# Nanobody variants against a RelE/ParE family toxin

The target is a type II toxin-antitoxin system RelE/ParE family toxin from Microbacteriaceae.

Target sequence: MIQTFAENDTERVWQRVHVRKFGPDLQRIANRKLLILDAAETINDLRVPPGNRLEQLQGNRKDQHSIRVNDQWRICFTWTPAGPIDVEITDYH

Starting nanobody, numbered sequentially rather than by an antibody scheme: QLQLVESGGGLVQAGGSMRLSCAASRNFNTLFLGWHRQAPGKQRELVAKIYLGRYGYADSVKGRFTISRDNTKNTVYLQMNSLKVEDTAVYYCAALDADEDSLYWGQGTQVTVSS

A model of the two together, with the target as the first chain:
């Protein structure tokens, strides 16, 4: 279960509230991925479906993981035993 | 396109029981099945799920609510026992079809628990 969001815009996407900086297709897909993230009980749950492309981030974000929304956007988070924290929709390019 | 239709909601007295149903319009290969609820002015919350063959519940409903599935009827159920006024909400079923990578929601059914 998602514990915290790193920003208000990501939380608004989770709550299905319009966010101007995101297009409607991005918001719809990201909402679906957030539901998968909320439902996950272990980090390995997020390897399914394989299109999530679960990965550990590099560099100054090496303590984080991400799942794919599309070719440009990912959802980043820190995994804890209580669930994901600091959940954020991030431009990966 | 998959359609989900909730039914079974209504008015019930505190301490009572109610069973919600969610009928799917076709067979589908599911990754996630769940019940969410939303009270007026509150955020939608996950109540119960079947995800990757595992059953899960929100802490507020553990021991009182049971999610189940009847594959022969393409139907998901939420059995709600020992209902509290705090359980009053619109209840939505949700399904993620793994083959279509698509999330579907029902239109919701109102549950009202009176004291």
């Amino acid at each position: 279960m998602i514990q915290t969001f790193a920003e208000n815009d990501t939380e608004r996407v989770w709550q299905r509230v319009h966010v101007r900086k995101f297009g409607p297709d991005l918001q719809r897909i990201a909402n679906r991925k957030l539901l998968i993230l909320d439902a996950a009980e272990t980090i390995n749950d997020l390897r399914v479906p394989p299109g999530n492309r679960l990965e550990q981030l590099q560099g100054n974000r090496k303590d984080q993981h991400s799942i794919r929304v599309n070719d440009q956007w990912r959802i980043c988070f820190t995994w804890t035993p209580a669930g994901p924290i600091d959940v954020e929709i991030t431009d990966y390019h | 396109q998959l359609q989900l239709v909730e039914s079974g909601g209504g008015l019930v007295q505190a301490g009572g029981s109610m069973r919600l149903s969610c009928a799917a319009s076709r067979n589908f290969n599911t990754l996630f099945l769940g019940w969410h609820r939303q009270a007026p002015g509150k955020q939608r919350e996950l109540v119960a799920k079947i995800y990757l063959g595992r059953y899960g519940y929100a802490d507020s409903v553990k021991g009182r609510f049971t999610i189940s599935r009847d594959n022969t009827k393409n139907t998901v159920y939420l059995q709600m026992n020992s209902l509290k006024v705090e359980d009053t909400a619109v209840y939505y079923c949700a399904a993620l079809d793994a083959d279509e990578d698509s999330l579907y929601w029902g239109q919701g059914t109102q549950v009202t628990v009176s004291s």

All structures and binding changes described here are computational predictions, not experimental observations.

## 1. What does F32→Y do in the binder's CDR1?

It is predicted to be helpful, and this design becomes the current lead. Both rings rest against L35 and A39 on a target helix. Tyrosine keeps that hydrophobic packing and adds a hydroxyl, but the unchanged contacts do not explain the gain.

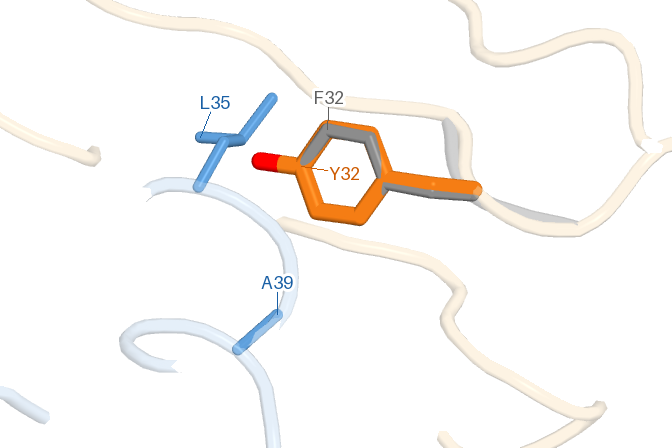
F32→Y, with the old side chain gray, the new one orange, and target L35 and A39 blue. Throughout, dashed lines are the polar contacts of just the one model drawn; some don't hold up in repeat predictions, and the text doesn't count them.

## 2. How does Y51→S + L96→W fare?

The pair is predicted to be very harmful. In the lead, CDR2's Y51 covers target A39, A40 and D45, while CDR3's L96 meets target R32 and I36. The variant has no reliable bound structure. Serine may leave a gap, or tryptophan may crowd the helix.

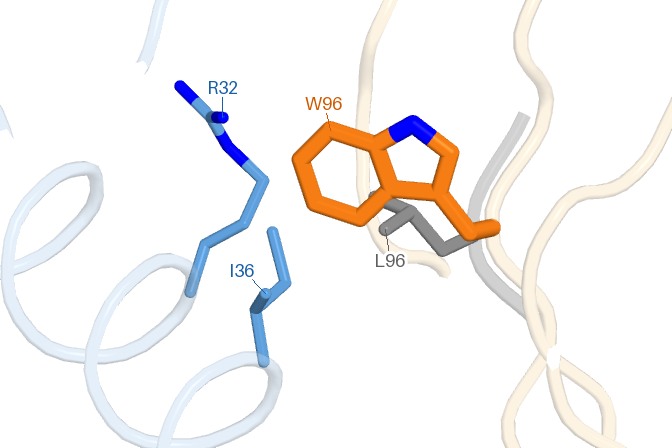
L96→W laid onto the earlier design's pose, beside target R32 and I36.

## 3. What follows from Y32→I + D101→W?

This combination is predicted to be severely harmful, and its placement becomes uncertain. It removes both the ring against target L35 and A39 and CDR3's salt bridge to target R32. Either loss could matter.

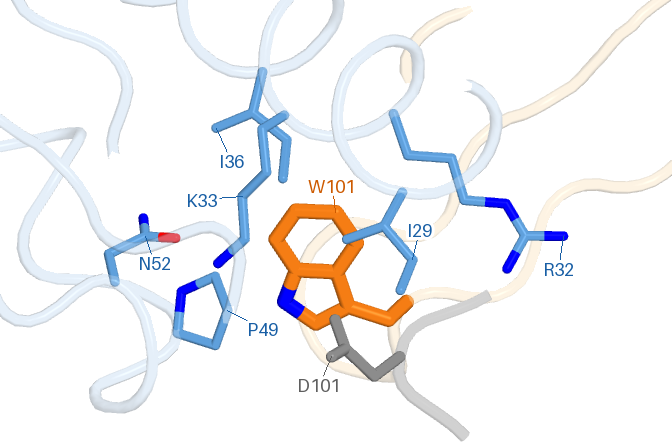
D101→W among target I29, R32, K33, I36, P49 and N52.

## 4. What about L31→W + Y51→R?

Together they are predicted to be harmless, and the lead stays. In CDR1, tryptophan touches target V48 and P49 as leucine does. Binder R51 packs against target I36 and A39 and hydrogen-bonds to the backbone of target D45 and V48. Its flat guanidinium group may stand in for the ring, though W31 could be offsetting a loss.

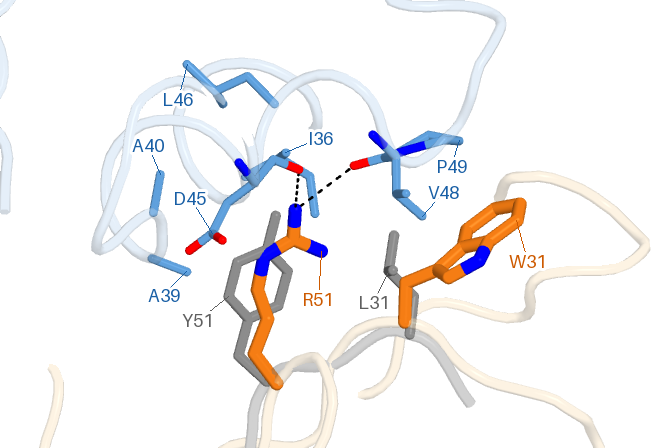
L31→W + Y51→R with target I36, A39, A40, D45, L46, V48 and P49.

## 5. What does Y51→K do alone?

Lysine is predicted to be very harmful, leaving no dependable binding pose. A thin, flexible, charged chain probably cannot replace a broad ring over the target's small, nonpolar A39 and A40.

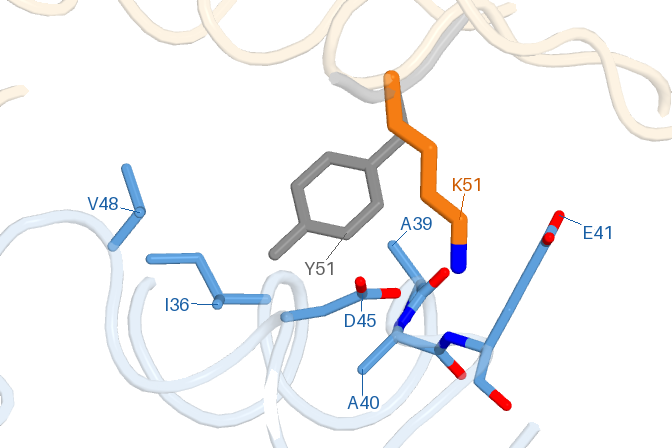
Y51→K laid onto the earlier pose, with target I36, A39, A40, E41, D45 and V48.

## 6. How does A98→Y + L103→A play out in CDR3?

The pair is predicted to be helpful, and both mutations join the lead. Binder A98 has no steady partner, whereas tyrosine reaches the target loop at V48 and P49. Shortening binder residue 103 keeps target R32 in contact but releases L35.

Elsewhere, binder L31 gains target I36. Framework R44 trades its closeness to the target's like-charged R16 for backbone hydrogen bonds with W14 and Q15, while binder D101 loses its salt bridge and hydrogen bond to target R32. The added hydrophobic packing is a plausible benefit, but neither mutation is tested alone.

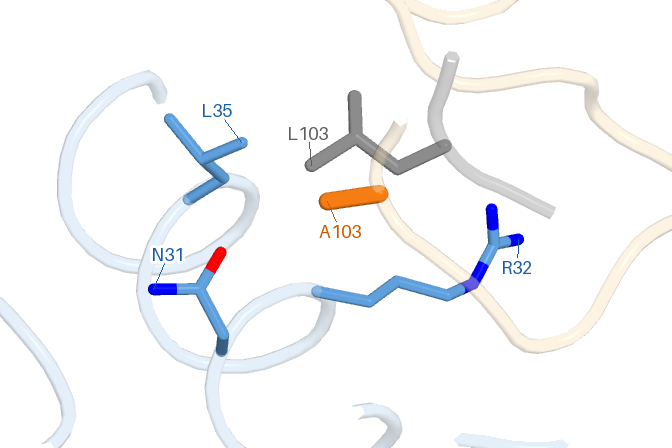
L103→A beside target N31, R32 and L35.

## 7. What happens with Y32→E + L96→V?

These mutations are predicted to be strongly harmful, with no convincing complex. The lead's Y32 and L96 together cover target R32, L35, I36 and A39. Glutamate may be costly to bury on this largely nonpolar surface, and valine may fall short of it.

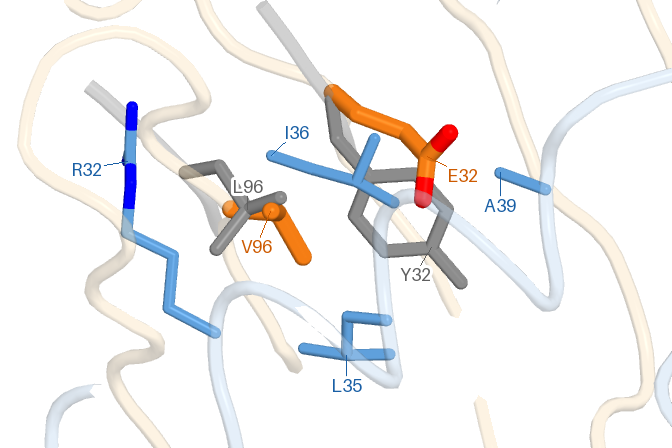
Y32→E + L96→V laid onto the earlier pose, with target R32, L35, I36 and A39.

## 8. How does Y51→V compare?

Valine is predicted to be very harmful, and the binder cannot be placed reliably. Hydrophobicity alone seems insufficient: a short, branched side chain probably cannot span target A39, A40 and D45 as tyrosine does.

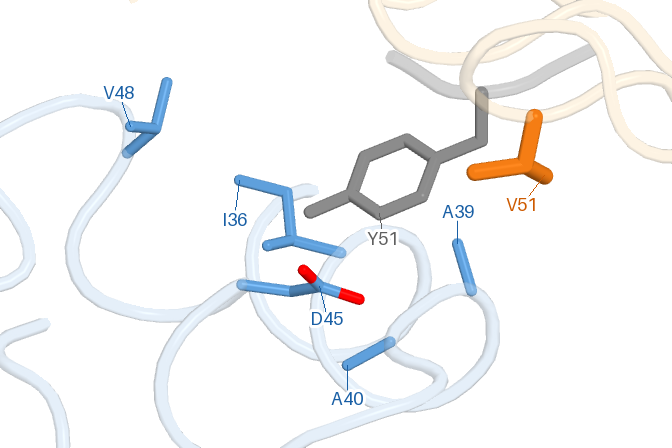
Y51→V near target I36, A39, A40, D45 and V48.

## 9. What is the effect of K49→V in CDR2?

It is predicted to be harmless, and the lead keeps lysine. Valine still touches target A39 but loses the hydrogen bond to its backbone. Binder Y51 gains contacts with target I36 and D45, and binder A58 with target M1, while binder A103 and W105 let go of target R32 and N31, respectively. These shifts may roughly cancel.

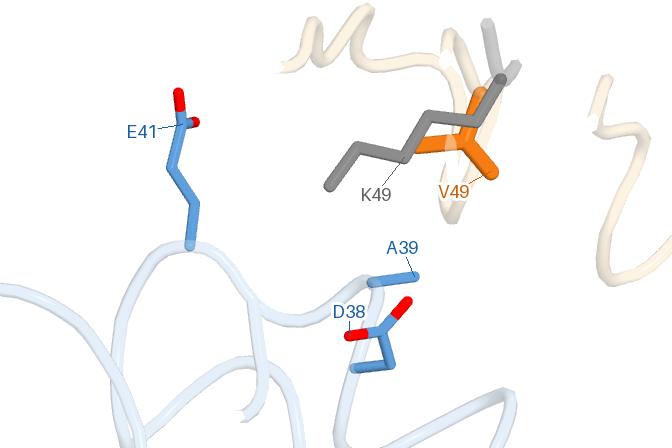
K49→V beside target D38, A39 and E41.

## 10. What does S102→G do in CDR3?

Glycine is predicted to be helpful and is carried forward. Serine packs against target R28 and hydrogen-bonds to it, whereas glycine only grazes target R28 and R32. The contacts do not explain the gain, though the binder loop may settle more comfortably without serine.

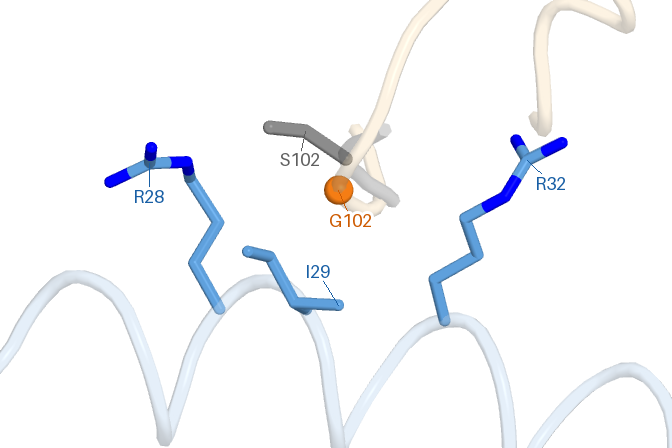
S102→G near target R28, I29 and R32.

## 11. How does Y51→F + L52→E fare in CDR2?

The pair is predicted to be harmful. Binder residue 51 keeps target A39 but loses A40, residue 52 shifts from target D45 to V48, and binder R54 stops packing against target E41. Glutamate may be repelled by this acidic patch, although the two mutations' effects are not separated here.

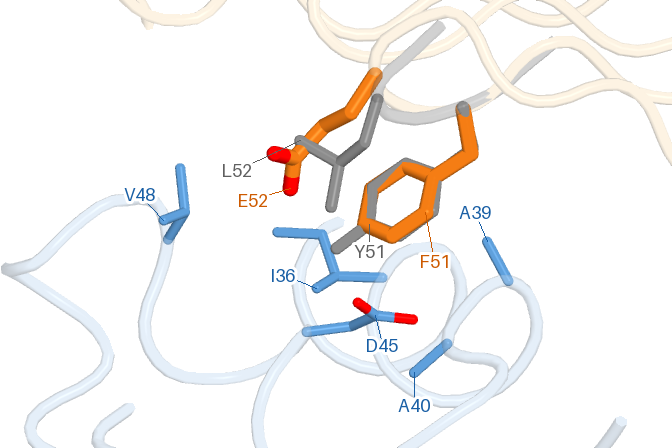
Y51→F + L52→E with target I36, A39, A40, D45 and V48.

## 12. What about L52→N alone?

Asparagine is predicted to be severely harmful. Leucine leans on target D45, while its replacement finds no lasting partner. The two are similar in size, which suggests that nonpolar surface matters here.

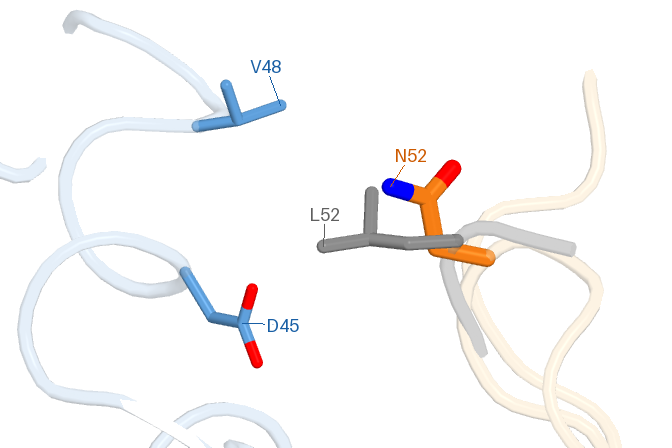
L52→N beside target D45 and V48.

## 13. What follows from K49→I + D101→K?

This combination is predicted to be very harmful. Isoleucine touches target A39 without lysine's hydrogen bond, and binder residue 101 exchanges packing on target I29 for a backbone hydrogen bond with target R28.

Binder E100 gains packing on target R32 and P49 but loses its hydrogen bond to R32. Binder R44 also loses a bond to target Q15, and binder Y98 leaves target V48. Since valine is tolerated at position 49, the charge reversal near the target's arginines is the likelier cause, though it is not isolated.

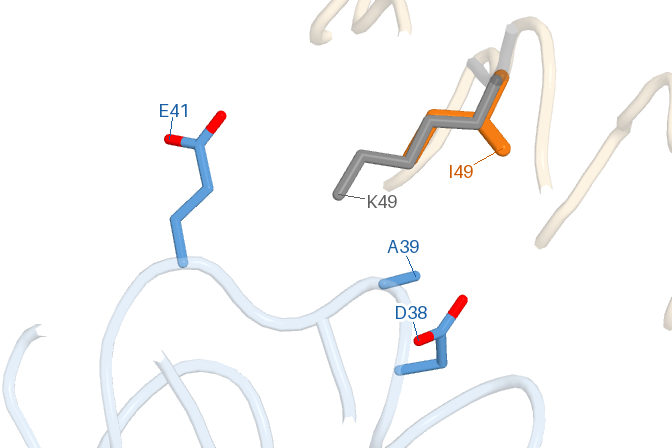
K49→I beside target D38, A39 and E41.

## 14. What happens with Y51→F + E100→D?

The pair is predicted to be helpful, and both enter the current lead. Phenylalanine retains target A39 and A40 and adds I36, a nonpolar setting that suits a plain ring. In CDR3, aspartate preserves the backbone hydrogen bond to target R32, binder G102 adds another, and binder D101 forms a salt bridge with target R28. Either mutation, or both, could supply the gain.

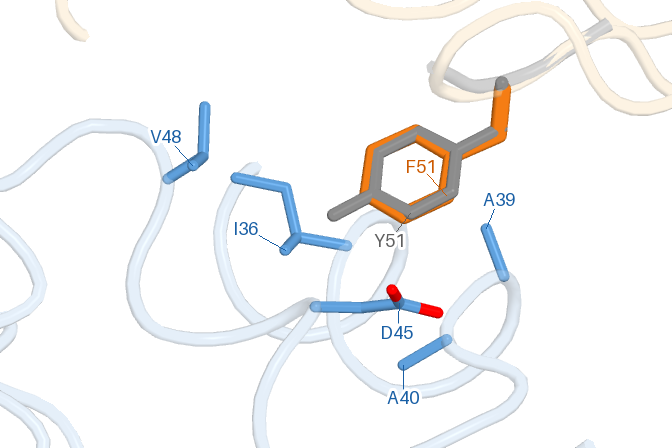
Y51→F with target I36, A39, A40, D45 and V48.

## 15. How does L96→E compare?

Glutamate is predicted to be strongly harmful, and no trustworthy pose emerges. Leucine sits against target R32, L35 and I36. An acid could in principle pair with that arginine, but burying it beside two hydrophobic residues probably costs more.

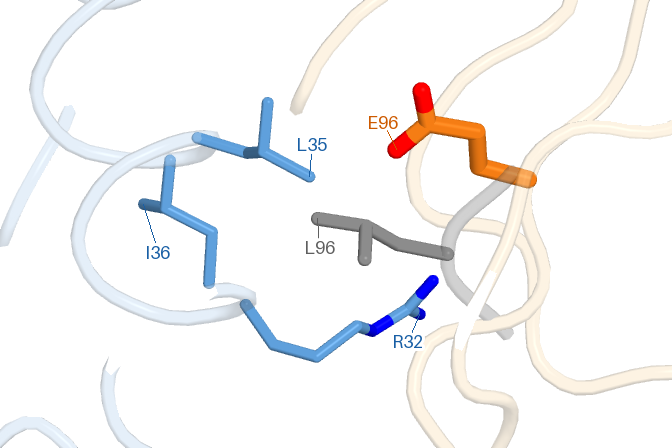
L96→E beside target R32, L35 and I36.

## 16. What is the effect of K49→Y?

Tyrosine is predicted to be harmful. Like lysine, it touches target A39 and hydrogen-bonds to its backbone, and binder H36 even gains contact with target W14. These contacts leave the decline unexplained.

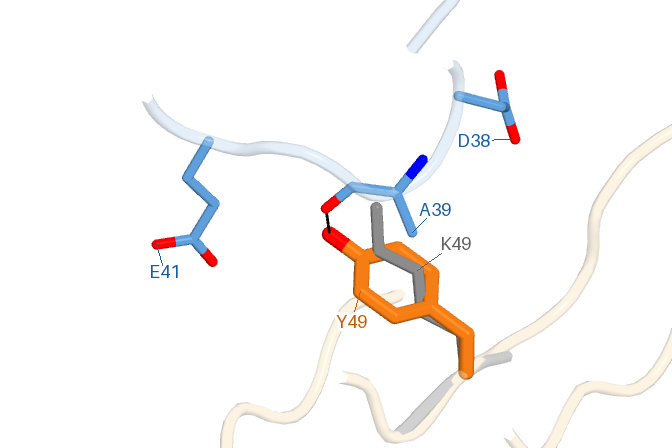
K49→Y beside target D38, A39 and E41.

## 17. What does G102→F do?

It is predicted to be harmless, and glycine stays in the lead. The ring lies against target D25, R28 and I29, but the backbone hydrogen bond to target R32 disappears. Binder D101 also loses its salt bridge to target R28 and its contact with I29. New packing appears to balance these losses.

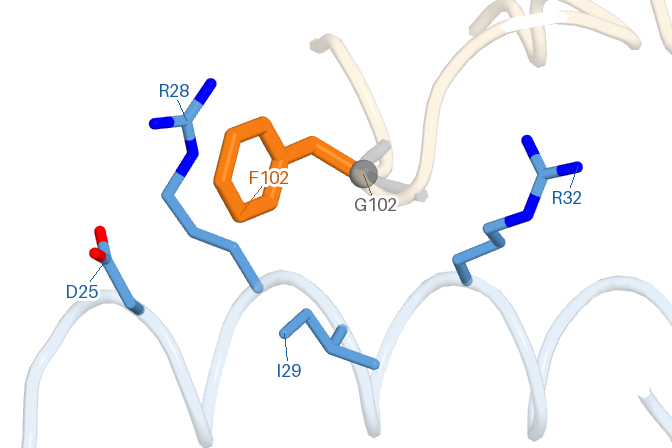
G102→F with target D25, R28, I29 and R32.

## 18. How does F51→M fare?

Methionine is predicted to be very harmful. It keeps target I36 and A39 but loses A40. That modest difference hardly explains so large a drop, so the ring's flatness and rigidity may matter too.

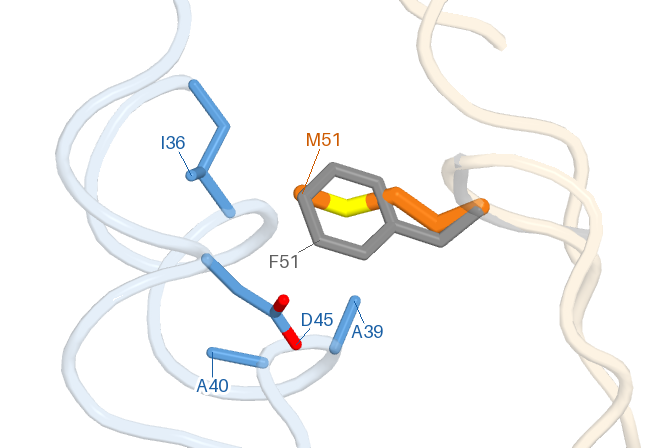
F51→M beside target I36, A39, A40 and D45.

## What this target wants from a binder

Design 14 ranks best overall and is predicted to bind far better than the start. It carries F32→Y + Y51→F + A98→Y + E100→D + S102→G + L103→A.

Final sequence: QLQLVESGGGLVQAGGSMRLSCAASRNFNTLYLGWHRQAPGKQRELVAKIFLGRYGYADSVKGRFTISRDNTKNTVYLQMNSLKVEDTAVYYCAALDYDDDGAYWGQGTQVTVSS

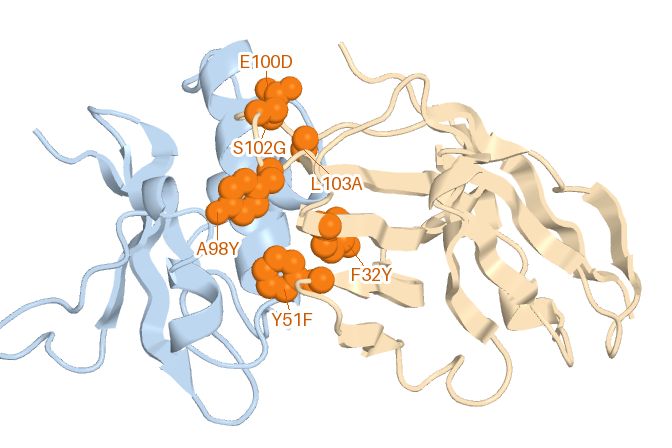
The final complex, with the target pale blue, the binder pale orange, and side chains that differ from the start as orange spheres.

The predictions favor hydrophobic cover for target L35, I36, A39 and A40, supplied by binder Y32, L96 and a broad, flat side chain at 51, with phenylalanine in the best design. Around this core, binder L31, L52 and Y98 reach the target's V48–P49 loop. Framework Q43 and R44 meet target Q15, and W105 meets target R16, N31 and L35.

At the edges, the favored design matches charges: binder R54 faces target E41 and D45, and binder D101 faces target R28. The CDR3 backbone holds target R32 through binder residues 97, 100 and 102. There is some latitude, since binder position 102 accepts glycine or phenylalanine, and 49 accepts lysine or valine.

The predictions argue against binder lysine, valine or methionine at 51, asparagine at 52, glutamate at 96 and tyrosine at 49. Removing the ring at 32, resizing 96, placing an acid at 52 and replacing the acid at 101 also look unfavorable, though that evidence comes only from paired mutations.